# Reading a Nanobody Interface on a MarR-Type Domain, One Mutation at a Time

The target is a bacterial HTH marR-type domain-containing protein.

Target sequence, numbered from its first residue: MLQDAQDFLALWKDLINRVVFLEKRYVFCYEDLRLHPSELHVLLAIHNEPEANATRLAARLGVTKGAVSQALKRLEGKGVIIKSVDPSQKNEVTVLFTTVGRRAVESFLTQRSVARQRFHKHLSSLSETEKETLRRFLEEATSFLPLGK

Starting nanobody, numbered sequentially rather than by an antibody scheme: DVQLVESGGGLVQPGGSLRLSCAYSGSGVDFYSIDWYRQAPGKERELVAGIRIRFWGYADSTNYADSVKGRFTISRDSAKNTVYLQMNSLKPEDTAVYYCNALAVRGRSAENYWGQGTQVTVSS

Folding the sequences together gives this model.
């Protein structure tokens, strides 16, 4: 009983440390592009909600407005995005992907899909009761985390 | 290269309906929006309706000029690379040449492309 809780805590800590390591150190490479997870998250957020201003994007991503601006500037400098003025939208600037930028994000999403398929395969071997227990555990664990992220 | 082929224009009575089509294509090009514009004689070209195309399973978004909202519906069939403008409750004021416009990116360059236009005439 107590030993089982200690074992789960150790596994949980290892998982979290791995995630933190990847978020800080992982670099996604596509051709000559080198993209950090923070840059990829910004790209996906803009694509999903292109009307969002920097304040809304920052809130969705759990970062500052300045961090969003800096990520966009780096992405433009890397040739991942371009800015275009939409003449029908009163000088509004639209963020578009370059051809290479779109392909880089697509490659990233495809790679993550492979990992998801592996996870799904493991999850499918569990009974419905086991999956429900796992669901409740993850929901409870999430509720223990501080707000702000 | 990039091609926009409009069809579906014609003569119709007030209160009638027409459906315009814009078939868009281009090798090595990503399409970001497909818009319908119109230009009546002696007037400037104006936006009628538009679709903002999304990648990776996100839903497209649409927008309409106030003068056509509720009467016109824009839609896209991504499998056929075609955008439709369903125009209902047509009025004489809707008489114009209707143009398809595409915002597309090749490499690092974004450009707008225009079709040749299709005439819509609403008259008794």
């Amino acid at each position: 009983m107590l030993q089982d809780a200690q074992d789960f805590l150790a596994l949980w800590k290892d998982l979290i440390n791995r995630v933190v390591f990847l978020e800080k150190r992982y670099v996604f490479c596509y051709e000559d592009l080198r993209l950090h997870p923070s840059e990829l998250h910004v790209l996906l957020a803009i694509h999903n909600e292109p009307e969002a201003n920097a304040t809304r994007l920052a809130a969705r991503l759990g970062v500052t407005k300045g961090a969003v601006s800096q990520a966009l500037k780096r992405l433009e400098g890397k040739g991942v995005i371009i800015k275009s003025v939409d003449p029908s939208q009163k000088n509004e600037v639209t963020v578009l992907f370059t051809t290479v930028g779109r392909r880089a994000v697509e490659s990233f999403l495809t790679q993550r899909s492979v990992a998801r398929q592996r996870f799904h395969k493991h999850l499918s071997s569990l009974s419905e009761t086991e999956k429900e227990t796992l669901r409740r555990f993850l929901e409870e664990a999430t509720s223990f985390l501080p707000l702000g992220k | 290269d990039v091609q926009l082929v409009e069809s579906g224009g014609g003569l119709v009575q007030p209160g009638g309906s027409l459906r315009l089509s814009c078939a868009y294509s281009g090798s090595g090009v990503d399409f970001y929006s497909i818009d319908w514009y119109r230009q009546a004689p002696g007037k400037e070209r104006e936006l009628v309706a538009g679709i903002r195309i999304r990648f990776w399973g996100y839903a497209d978004s649409t927008n309409y000029a106030d003068s056509v909202k509720g009467r016109f519906t824009i839609s896209r069939d991504s499998a056929k690379n075609t955008v439709y403008l369903q125009m209902n409750s047509l009025k004489p004021e809707d008489t114009a040449v209707y143009y398809c416009n595409a915002l597309a990116v090749r490499g690092r360059s974004a450009e707008n492309y225009w079709g040749q236009g299709t005439q819509v005439t609403v008259s008794s």

The structures and the binding effects described here are all computed; they are plausible, but none has been measured.

## CDR2 beside the target's helices

Trial 1 makes two mutations in the starting design, R54Y in CDR2 and R106I in CDR3. R54 lies against the target's H47 and P50 and forms a salt bridge with the target's E51. R106 makes only light contact with the target's T99. Is the double mutant predicted to be a better binder than the running best, which for now is the starting design?

Result: No, it is predicted to be a poorer binder, and the starting design stays. Y54 reaches P50 and E51 and hydrogen-bonds to E51, but it no longer touches H47. I106 still meets T99 only lightly. Nearby, the binder's F55 loses its contacts with H47, while W56 and Y58 pick up new hydrogen bonds. A likely reason is that tyrosine is neutral and cannot replace arginine's salt bridge with an acidic residue. Because the mutations came together, neither can be blamed alone.

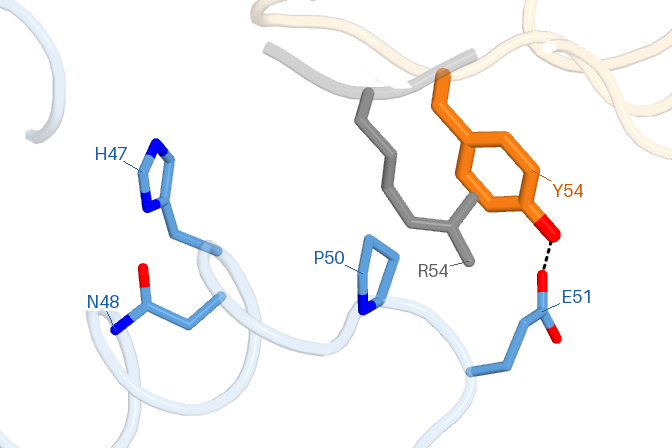
The R54Y mutation in close-up, with the old side chain in gray, the new one in orange and the target's H47, N48, P50 and E51 in blue. Only one of the repeated predictions is pictured each time, with dashes for its possible hydrogen bonds; a bond that most other predictions lack is treated as absent in the text.

Trial 2 changes one CDR2 residue, R52I. In the starting design, R52 lightly brushes the target's P50, T94, V95 and L96, where a loop and a strand come close together. Does R52I compromise predicted recognition of the target?

Result: Yes, recognition is predicted to be compromised, and the running best does not change. I52 has only a slight contact with E51, and the binder's R54 loses its contact with H47. Isoleucine is greasy and uncharged, so the loss of arginine's charge probably matters here, although the light contacts of the original residue do not fully account for the result.

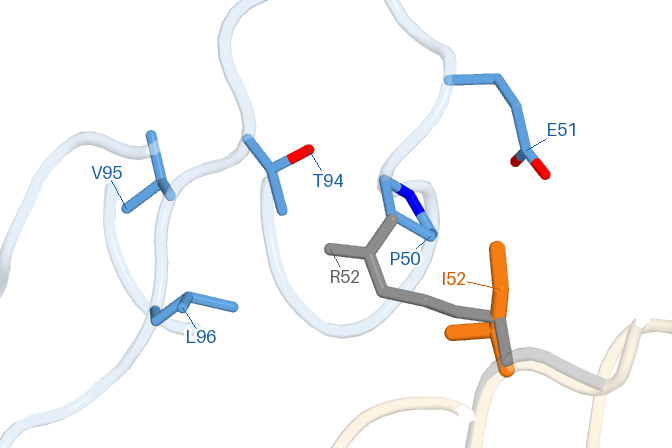
The R52I mutation in close-up, with the target's P50, E51, T94, V95 and L96.

Trial 3 pairs D30Q in CDR1 with W56M in CDR2. D30 sits against the target's R102 and forms a salt bridge with it. W56 covers a broad patch of the target: H47, F97, R102, V105, E106 and L109. If you tried D30Q and W56M together, what outcome for binding would you anticipate?

Result: A decline is predicted, so the starting design is kept. Q30 still touches R102, but without the salt bridge. M56 keeps only E106 and L109 from the tryptophan's patch. F55 gains contacts with the target's V105 and E106, yet the prediction still falls. Both changes plausibly cost something, since glutamine has no charge and methionine lacks tryptophan's wide aromatic surface, but the pair does not show how the loss divides.

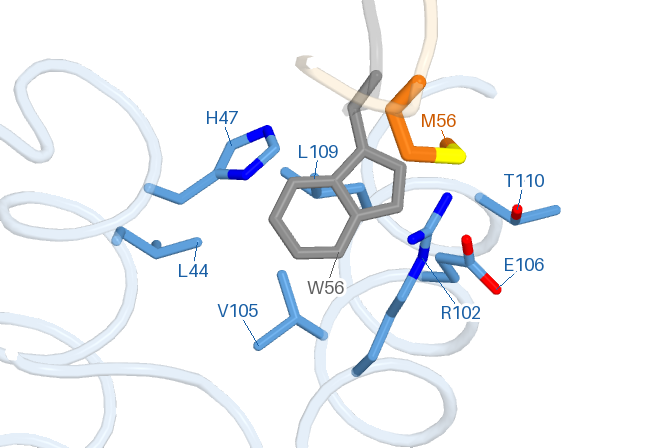
The W56M mutation in close-up, with the target's L44, H47, R102, V105, E106, L109 and T110.

## CDR3 against the target's strands

Trial 4 is a single mutation in CDR3, V105L. The binder's V105 nestles against the target's I82, L96 and T98. Can V105L be regarded as beneficial for predicted engagement of the target?

Result: No, it is predicted to be strongly detrimental, and the running best stands. The model does not settle on a trustworthy arrangement for this variant, so its new contacts cannot be read. Leucine is as hydrophobic a choice as valine but slightly larger, so limited room is a reasonable inference.

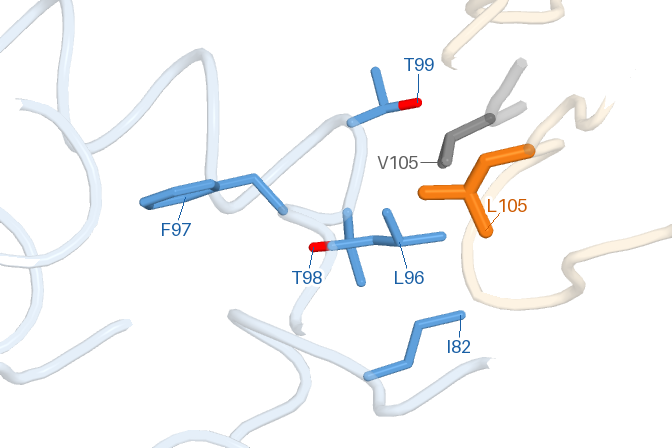
The V105L mutation in close-up, with the target's I82, L96, F97, T98 and T99.

Trial 5 stays in CDR3 with A110I. The small A110 only grazes the target's I82 and L96. Claim: the A110I variant is predicted to be a better binder than the running best. Agree or disagree?

Result: Disagree; the two are predicted to be about equal, and the mutation is not carried forward. I110 does make fuller contact, reaching the target's I82, S84 and L96. The contacts do not explain why this brings no predicted gain. Extra touching surface is evidently no guarantee of a better prediction.

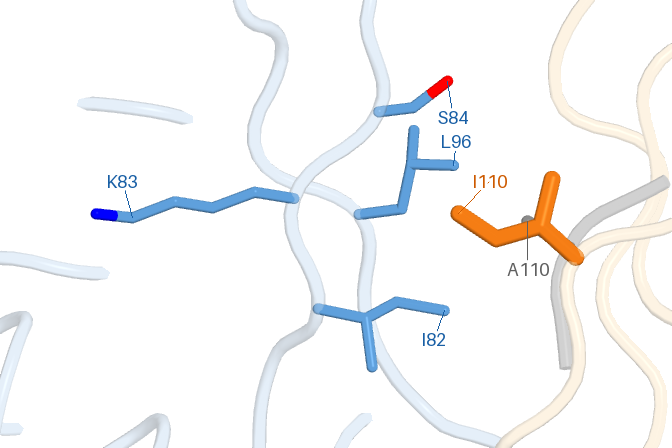
The A110I mutation in close-up, with the target's I82, K83, S84 and L96.

## Where the three loops meet the strands

Trial 6 combines Y32I in CDR1 with R52W in CDR2. Y32 rests on the target's L96 and F97 and hydrogen-bonds to the backbone of F97. R52 is the same lightly placed arginine as in trial 2. Is this version predicted to be a better binder than the running best?

Result: No, it is predicted to be a far poorer binder, so the starting design remains the one to beat. No reliable arrangement emerges from the model, and the new contacts stay unknown. Isoleucine lacks tyrosine's aromatic ring and hydroxyl, and tryptophan lacks arginine's charge; either loss could contribute, and this trial cannot separate them.

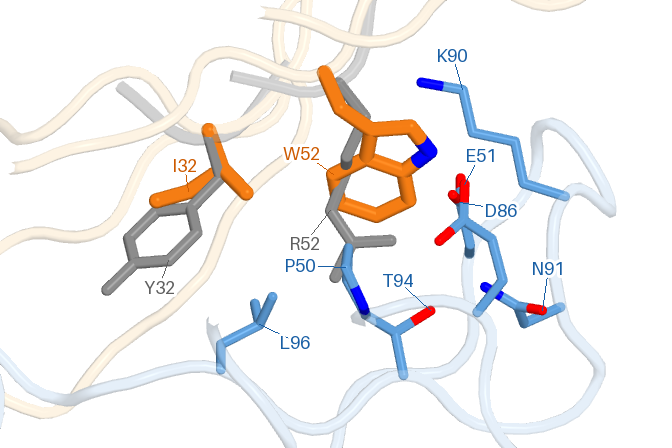
The Y32I and R52W mutations in close-up, with the target's P50, E51, D86, K90, N91, T94 and L96.

Trial 7 joins R52F in CDR2 to R108W in CDR3. R52 has the light contacts already described, while R108 lies against the target's T98. Does the pair compromise predicted recognition of the target?

Result: Yes, recognition is predicted to be badly compromised, and nothing is carried forward. Again the modelled position of the binder is too uncertain for contacts to be read. Both mutations swap a positive charge for a bulky aromatic ring, which may suit these places poorly, but the share of each is unresolved.

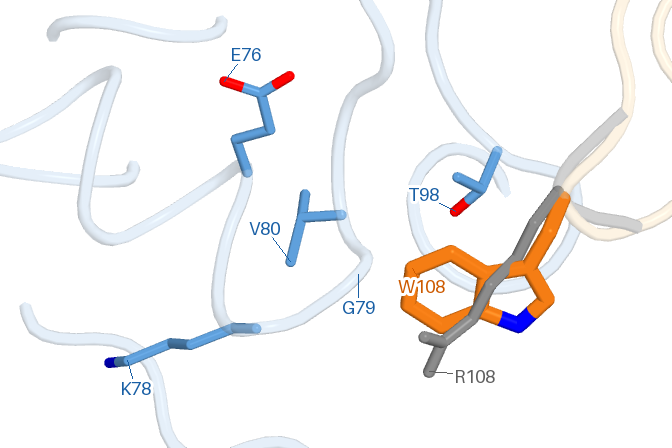
The R108W mutation in close-up, with the variant laid onto the earlier design's pose and the target's E76, K78, G79, V80 and T98 drawn.

Trial 8 returns to CDR2 with R52N alone. This time the replacement is polar, but it is short and uncharged. If you tried R52N in the binder, what outcome for binding would you anticipate?

Result: A large decline is predicted, and the running best is unchanged. The model offers no dependable placement, so there are no new contacts to compare. With no partner mutation to share the blame, this result suggests that polarity alone cannot stand in for arginine's length and charge.

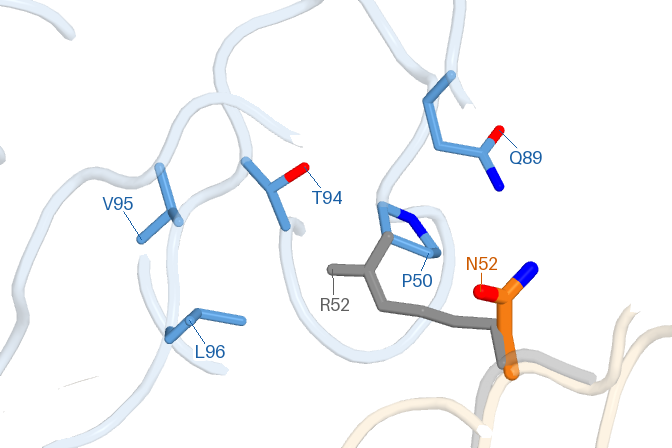
The R52N mutation in close-up, with the target's P50, Q89, T94, V95 and L96.

Trial 9 revisits CDR3 with V105Y. The valine's surroundings are the target's I82, L96 and T98, and the newcomer is a large aromatic residue with a hydroxyl. Can V105Y be regarded as beneficial for predicted engagement of the target?

Result: No, it is predicted to be strongly detrimental, and the starting design stays in place. The variant's position on the target is unclear in the model. Like leucine in trial 4, tyrosine is bigger than valine, so both results fit the idea that this spot has little room to spare.

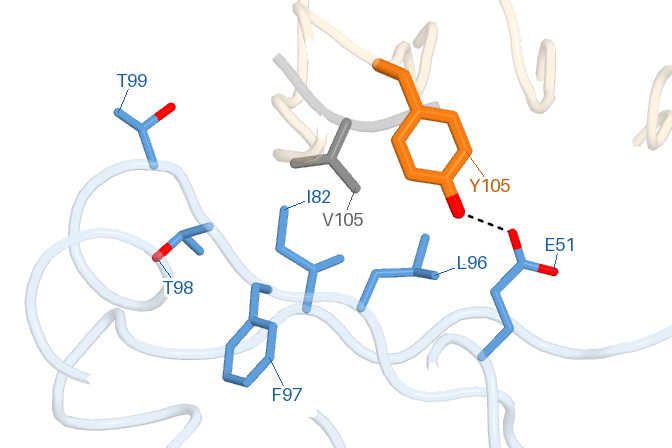
The V105Y mutation in close-up, with the target's E51, I82, L96, F97, T98 and T99.

## CDR1 and the loop between the strands

Trial 10 pairs Y32F in CDR1 with N112I in CDR3. Y32 touches the target's L96 and F97 and hydrogen-bonds to the backbone of F97; N112 has no lasting contact with the target. Claim: this double mutant is predicted to be a better binder than the running best. Agree or disagree?

Result: Agree, it is predicted to bind better, and it becomes the running best with both mutations. F32 keeps its contacts with L96 and F97 but gives up the hydrogen bond. I112 now lies against the target's P87. A hydrophobic side chain meeting a proline is a plausible source of gain, but the two mutations arrive together and the credit cannot be divided.

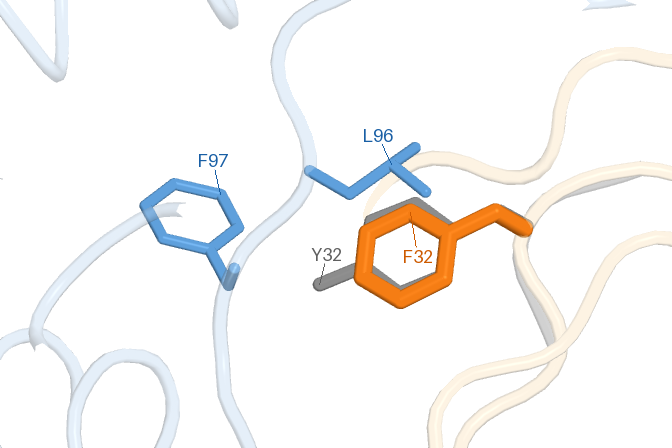
The Y32F mutation in close-up, with the target's L96 and F97.

Trial 11 builds on that design with D35T in CDR1. D35 is an acidic residue lying close to another acid, the target's D86. Is the D35T version predicted to be a better binder than the running best?

Result: Yes, it is predicted to be the better binder, and D35T is carried forward. T35 touches the target's P87 and S88 and hydrogen-bonds to the backbone of S88. Around it, the binder's S33 gains a hydrogen bond to D86, Y37 reaches P87 and R52 reaches P50, while L47 loses S88. The probable reason is relief of repulsion between two negative charges.

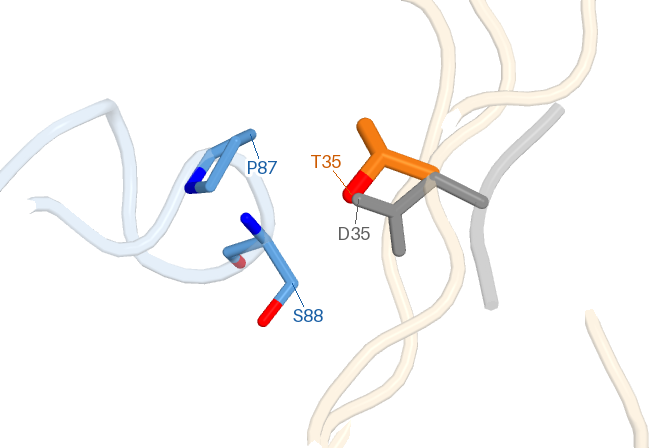
The D35T mutation in close-up, with the target's P87 and S88.

Trial 12 tests D30E, also in CDR1. D30 contacts the target's R102 and holds it in a salt bridge; glutamate has the same charge on a longer side chain. Does D30E compromise predicted recognition of the target?

Result: Yes, recognition is predicted to be compromised, and the running best keeps D30. E30 retains both the contact and the salt bridge with R102. The only listed loss is elsewhere, the hydrogen bond from the binder's R54 to the backbone of H47. The contacts explain little here; the extra length of glutamate may be unwelcome.

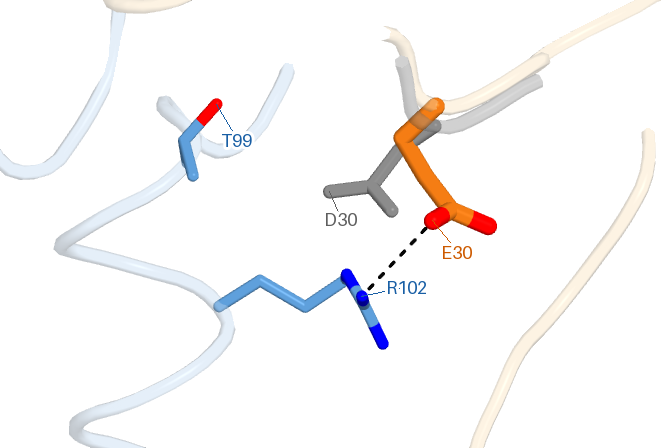
The D30E mutation in close-up, with the target's T99 and R102.

## CDR1 and CDR2 side by side

Trial 13 combines F32Y in CDR1, which restores the starting residue, with Y58S in CDR2. F32 rests on the target's L96 and F97, and Y58 on the target's H47 and N48. If you tried both in the binder, what outcome for binding would you anticipate?

Result: A decline is predicted, and neither mutation is kept. Y32 regains its hydrogen bond to the backbone of F97 while still touching L96 and F97. S58 has no lasting contact with the target, R54 loses its hold on H47, and F55 loses F97. Serine is probably too small to replace tyrosine's contacts, though the effect of F32Y cannot be isolated.

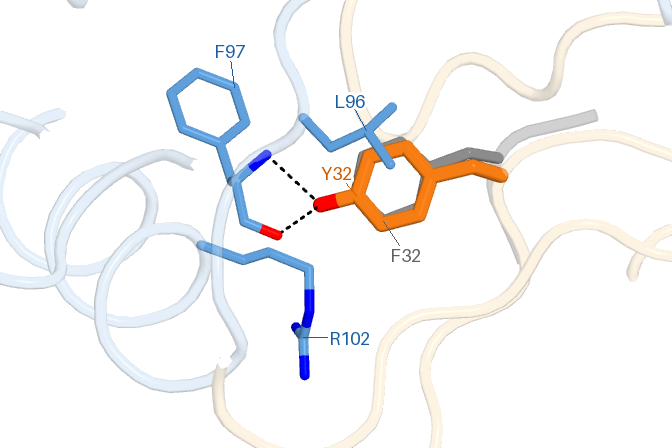
The F32Y mutation in close-up, with the target's L96, F97 and R102.

Trial 14 places a large aromatic residue in CDR1 with S33W. In the running best, the small S33 hydrogen-bonds to the target's D86. Can S33W be regarded as beneficial for predicted engagement of the target?

Result: No, it is predicted to be detrimental, so S33 stays. W33 touches the target's D86, S88 and Q89, and the binder's R52 gains a salt bridge with E51. In exchange, T35 loses P87 and its hydrogen bond to the backbone of S88, and Y37 also loses P87. Tryptophan's bulk may well disturb its neighbors.

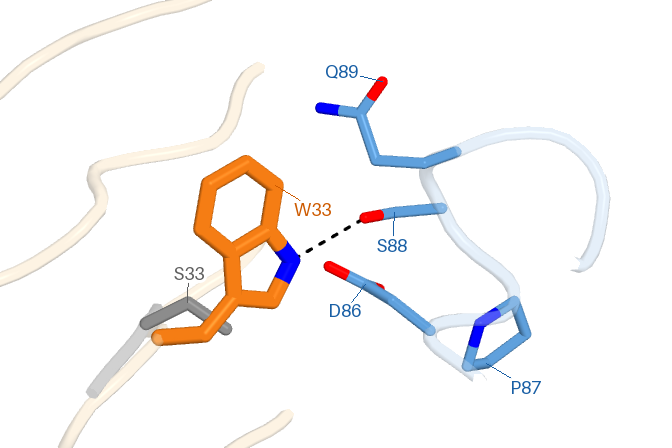
The S33W mutation in close-up, with the target's D86, P87, S88 and Q89.

Trial 15 pairs T35D, a return to the starting residue in CDR1, with F55Y in CDR2. T35 touches the target's P87 and S88 and hydrogen-bonds to the backbone of S88. F55 touches H47, F97 and R102, and its own backbone hydrogen-bonds to H47. Claim: this variant is predicted to be a better binder than the running best. Agree or disagree?

Result: Disagree; it is predicted to bind far worse, and the running best holds. D35 has no lasting contact with the target, S33 loses its hydrogen bond to D86, and Y37 and R52 lose contacts too. Y55 keeps the backbone hydrogen bond and R102, but not H47 or F97. Putting a negative charge back near D86 is a likely part of the cost, but F55Y came with it.

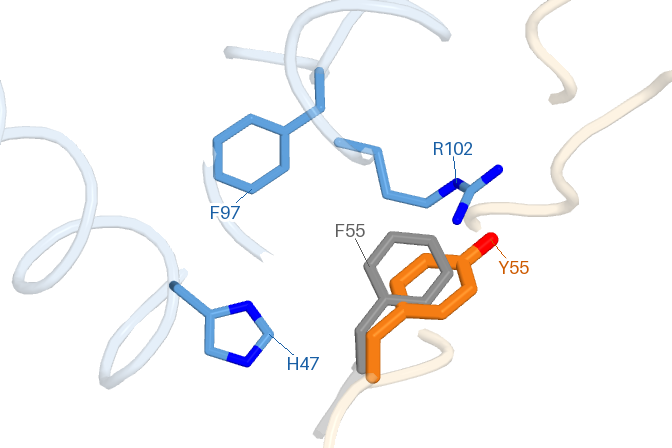
The F55Y mutation of the T35D and F55Y pair in close-up, with the target's H47, F97 and R102.

Trial 16 makes F55Y on its own, so the only direct change is an added hydroxyl on the ring in CDR2. F55 still has the contacts just described. Is the F55Y version predicted to be a better binder than the running best?

Result: No, it is predicted to be a poorer binder, and F55 is retained. Y55 keeps H47 and R102, along with the backbone hydrogen bond, but loses F97. R54 loses its salt bridge with E51, which S61 of the binder partly answers with a hydrogen bond to the same residue. The added polarity probably sits less well beside the target's F97. The decline is smaller than in trial 15, which suggests that T35D added to the harm there.

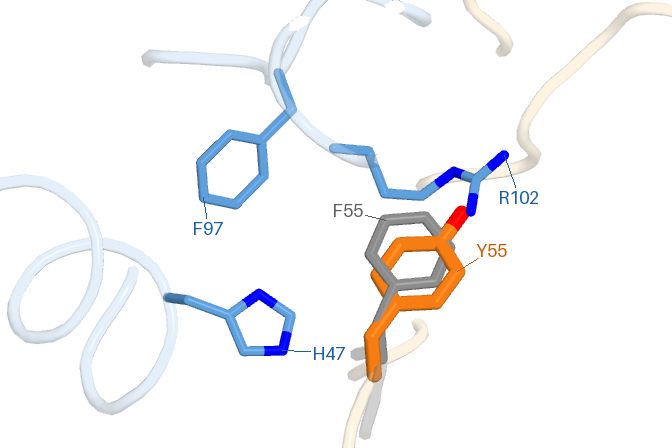
The F55Y mutation made alone, in close-up, with the target's H47, F97 and R102.

Trial 17 replaces the large CDR2 aromatic with an acid, W56E. W56 spans the target's H47, F97, R102, V105, E106 and L109. Does W56E compromise predicted recognition of the target?

Result: Yes, recognition is predicted to be badly compromised, and W56 stays. E56 has no lasting contact with the target. F55 picks up V105 and E106, but R52 loses its hydrogen bonds to T94 and to the backbone of V95. Glutamate cannot offer tryptophan's broad aromatic surface, which is the likeliest reason for the fall.

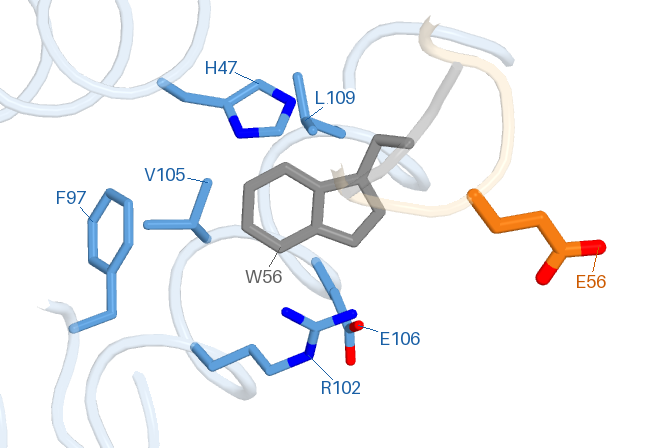
The W56E mutation in close-up, with the target's H47, F97, R102, V105, E106 and L109.

## The overall best design

The overall best is the design from trial 11, which carries Y32F, D35T and N112I. It is predicted to bind far better than the starting nanobody, and the model places it on the target with confidence.

Final nanobody sequence: DVQLVESGGGLVQPGGSLRLSCAYSGSGVDFFSITWYRQAPGKERELVAGIRIRFWGYADSTNYADSVKGRFTISRDSAKNTVYLQMNSLKPEDTAVYYCNALAVRGRSAEIYWGQGTQVTVSS

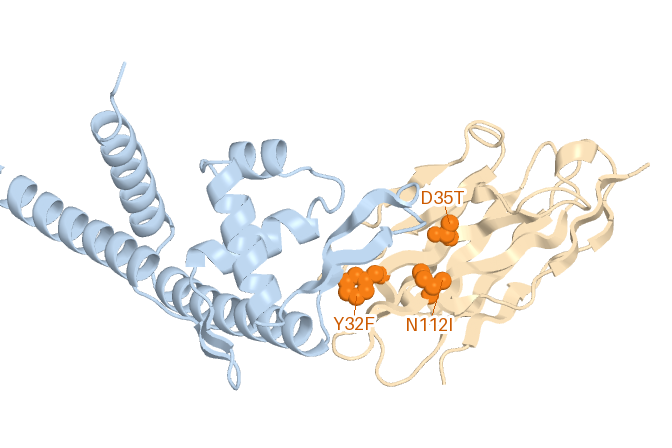
The whole final complex, with the target in pale blue, the binder in pale orange and the side chains that differ from the start as orange spheres.

## What this target wants from a binder

The predictions favor a CDR2 that combines aromatic surface with positive charge. W56 should stay a wide aromatic: glutamate alone is far worse, and methionine is worse in a pair. F55 is favored over tyrosine beside the target's F97. At position 52, every replacement for arginine declines, with isoleucine and asparagine tested alone; in the final model R52 forms a salt bridge with the target's D86. R54, which pairs with E51, and Y58, which covers H47 and N48, also look worth keeping, though each was tested only alongside another mutation.

In CDR1, the predictions favor aspartate at position 30 facing the target's R102, an aromatic at 32 against L96 and F97, and small polar residues at 33 and 35 near D86 and S88. Phenylalanine at 32 belongs to the best design, but its own effect was never separated.

In CDR3, position 105 favors valine, since both larger residues fall far behind. Position 110 accepts alanine or isoleucine about equally. Isoleucine at 112 meets P87 in the best design, with its credit shared with Y32F.

What to avoid, on these predictions, is an acid near D86, extra bulk at 33 or 105, and the loss of arginine at 52 or of the aromatic surface at 56.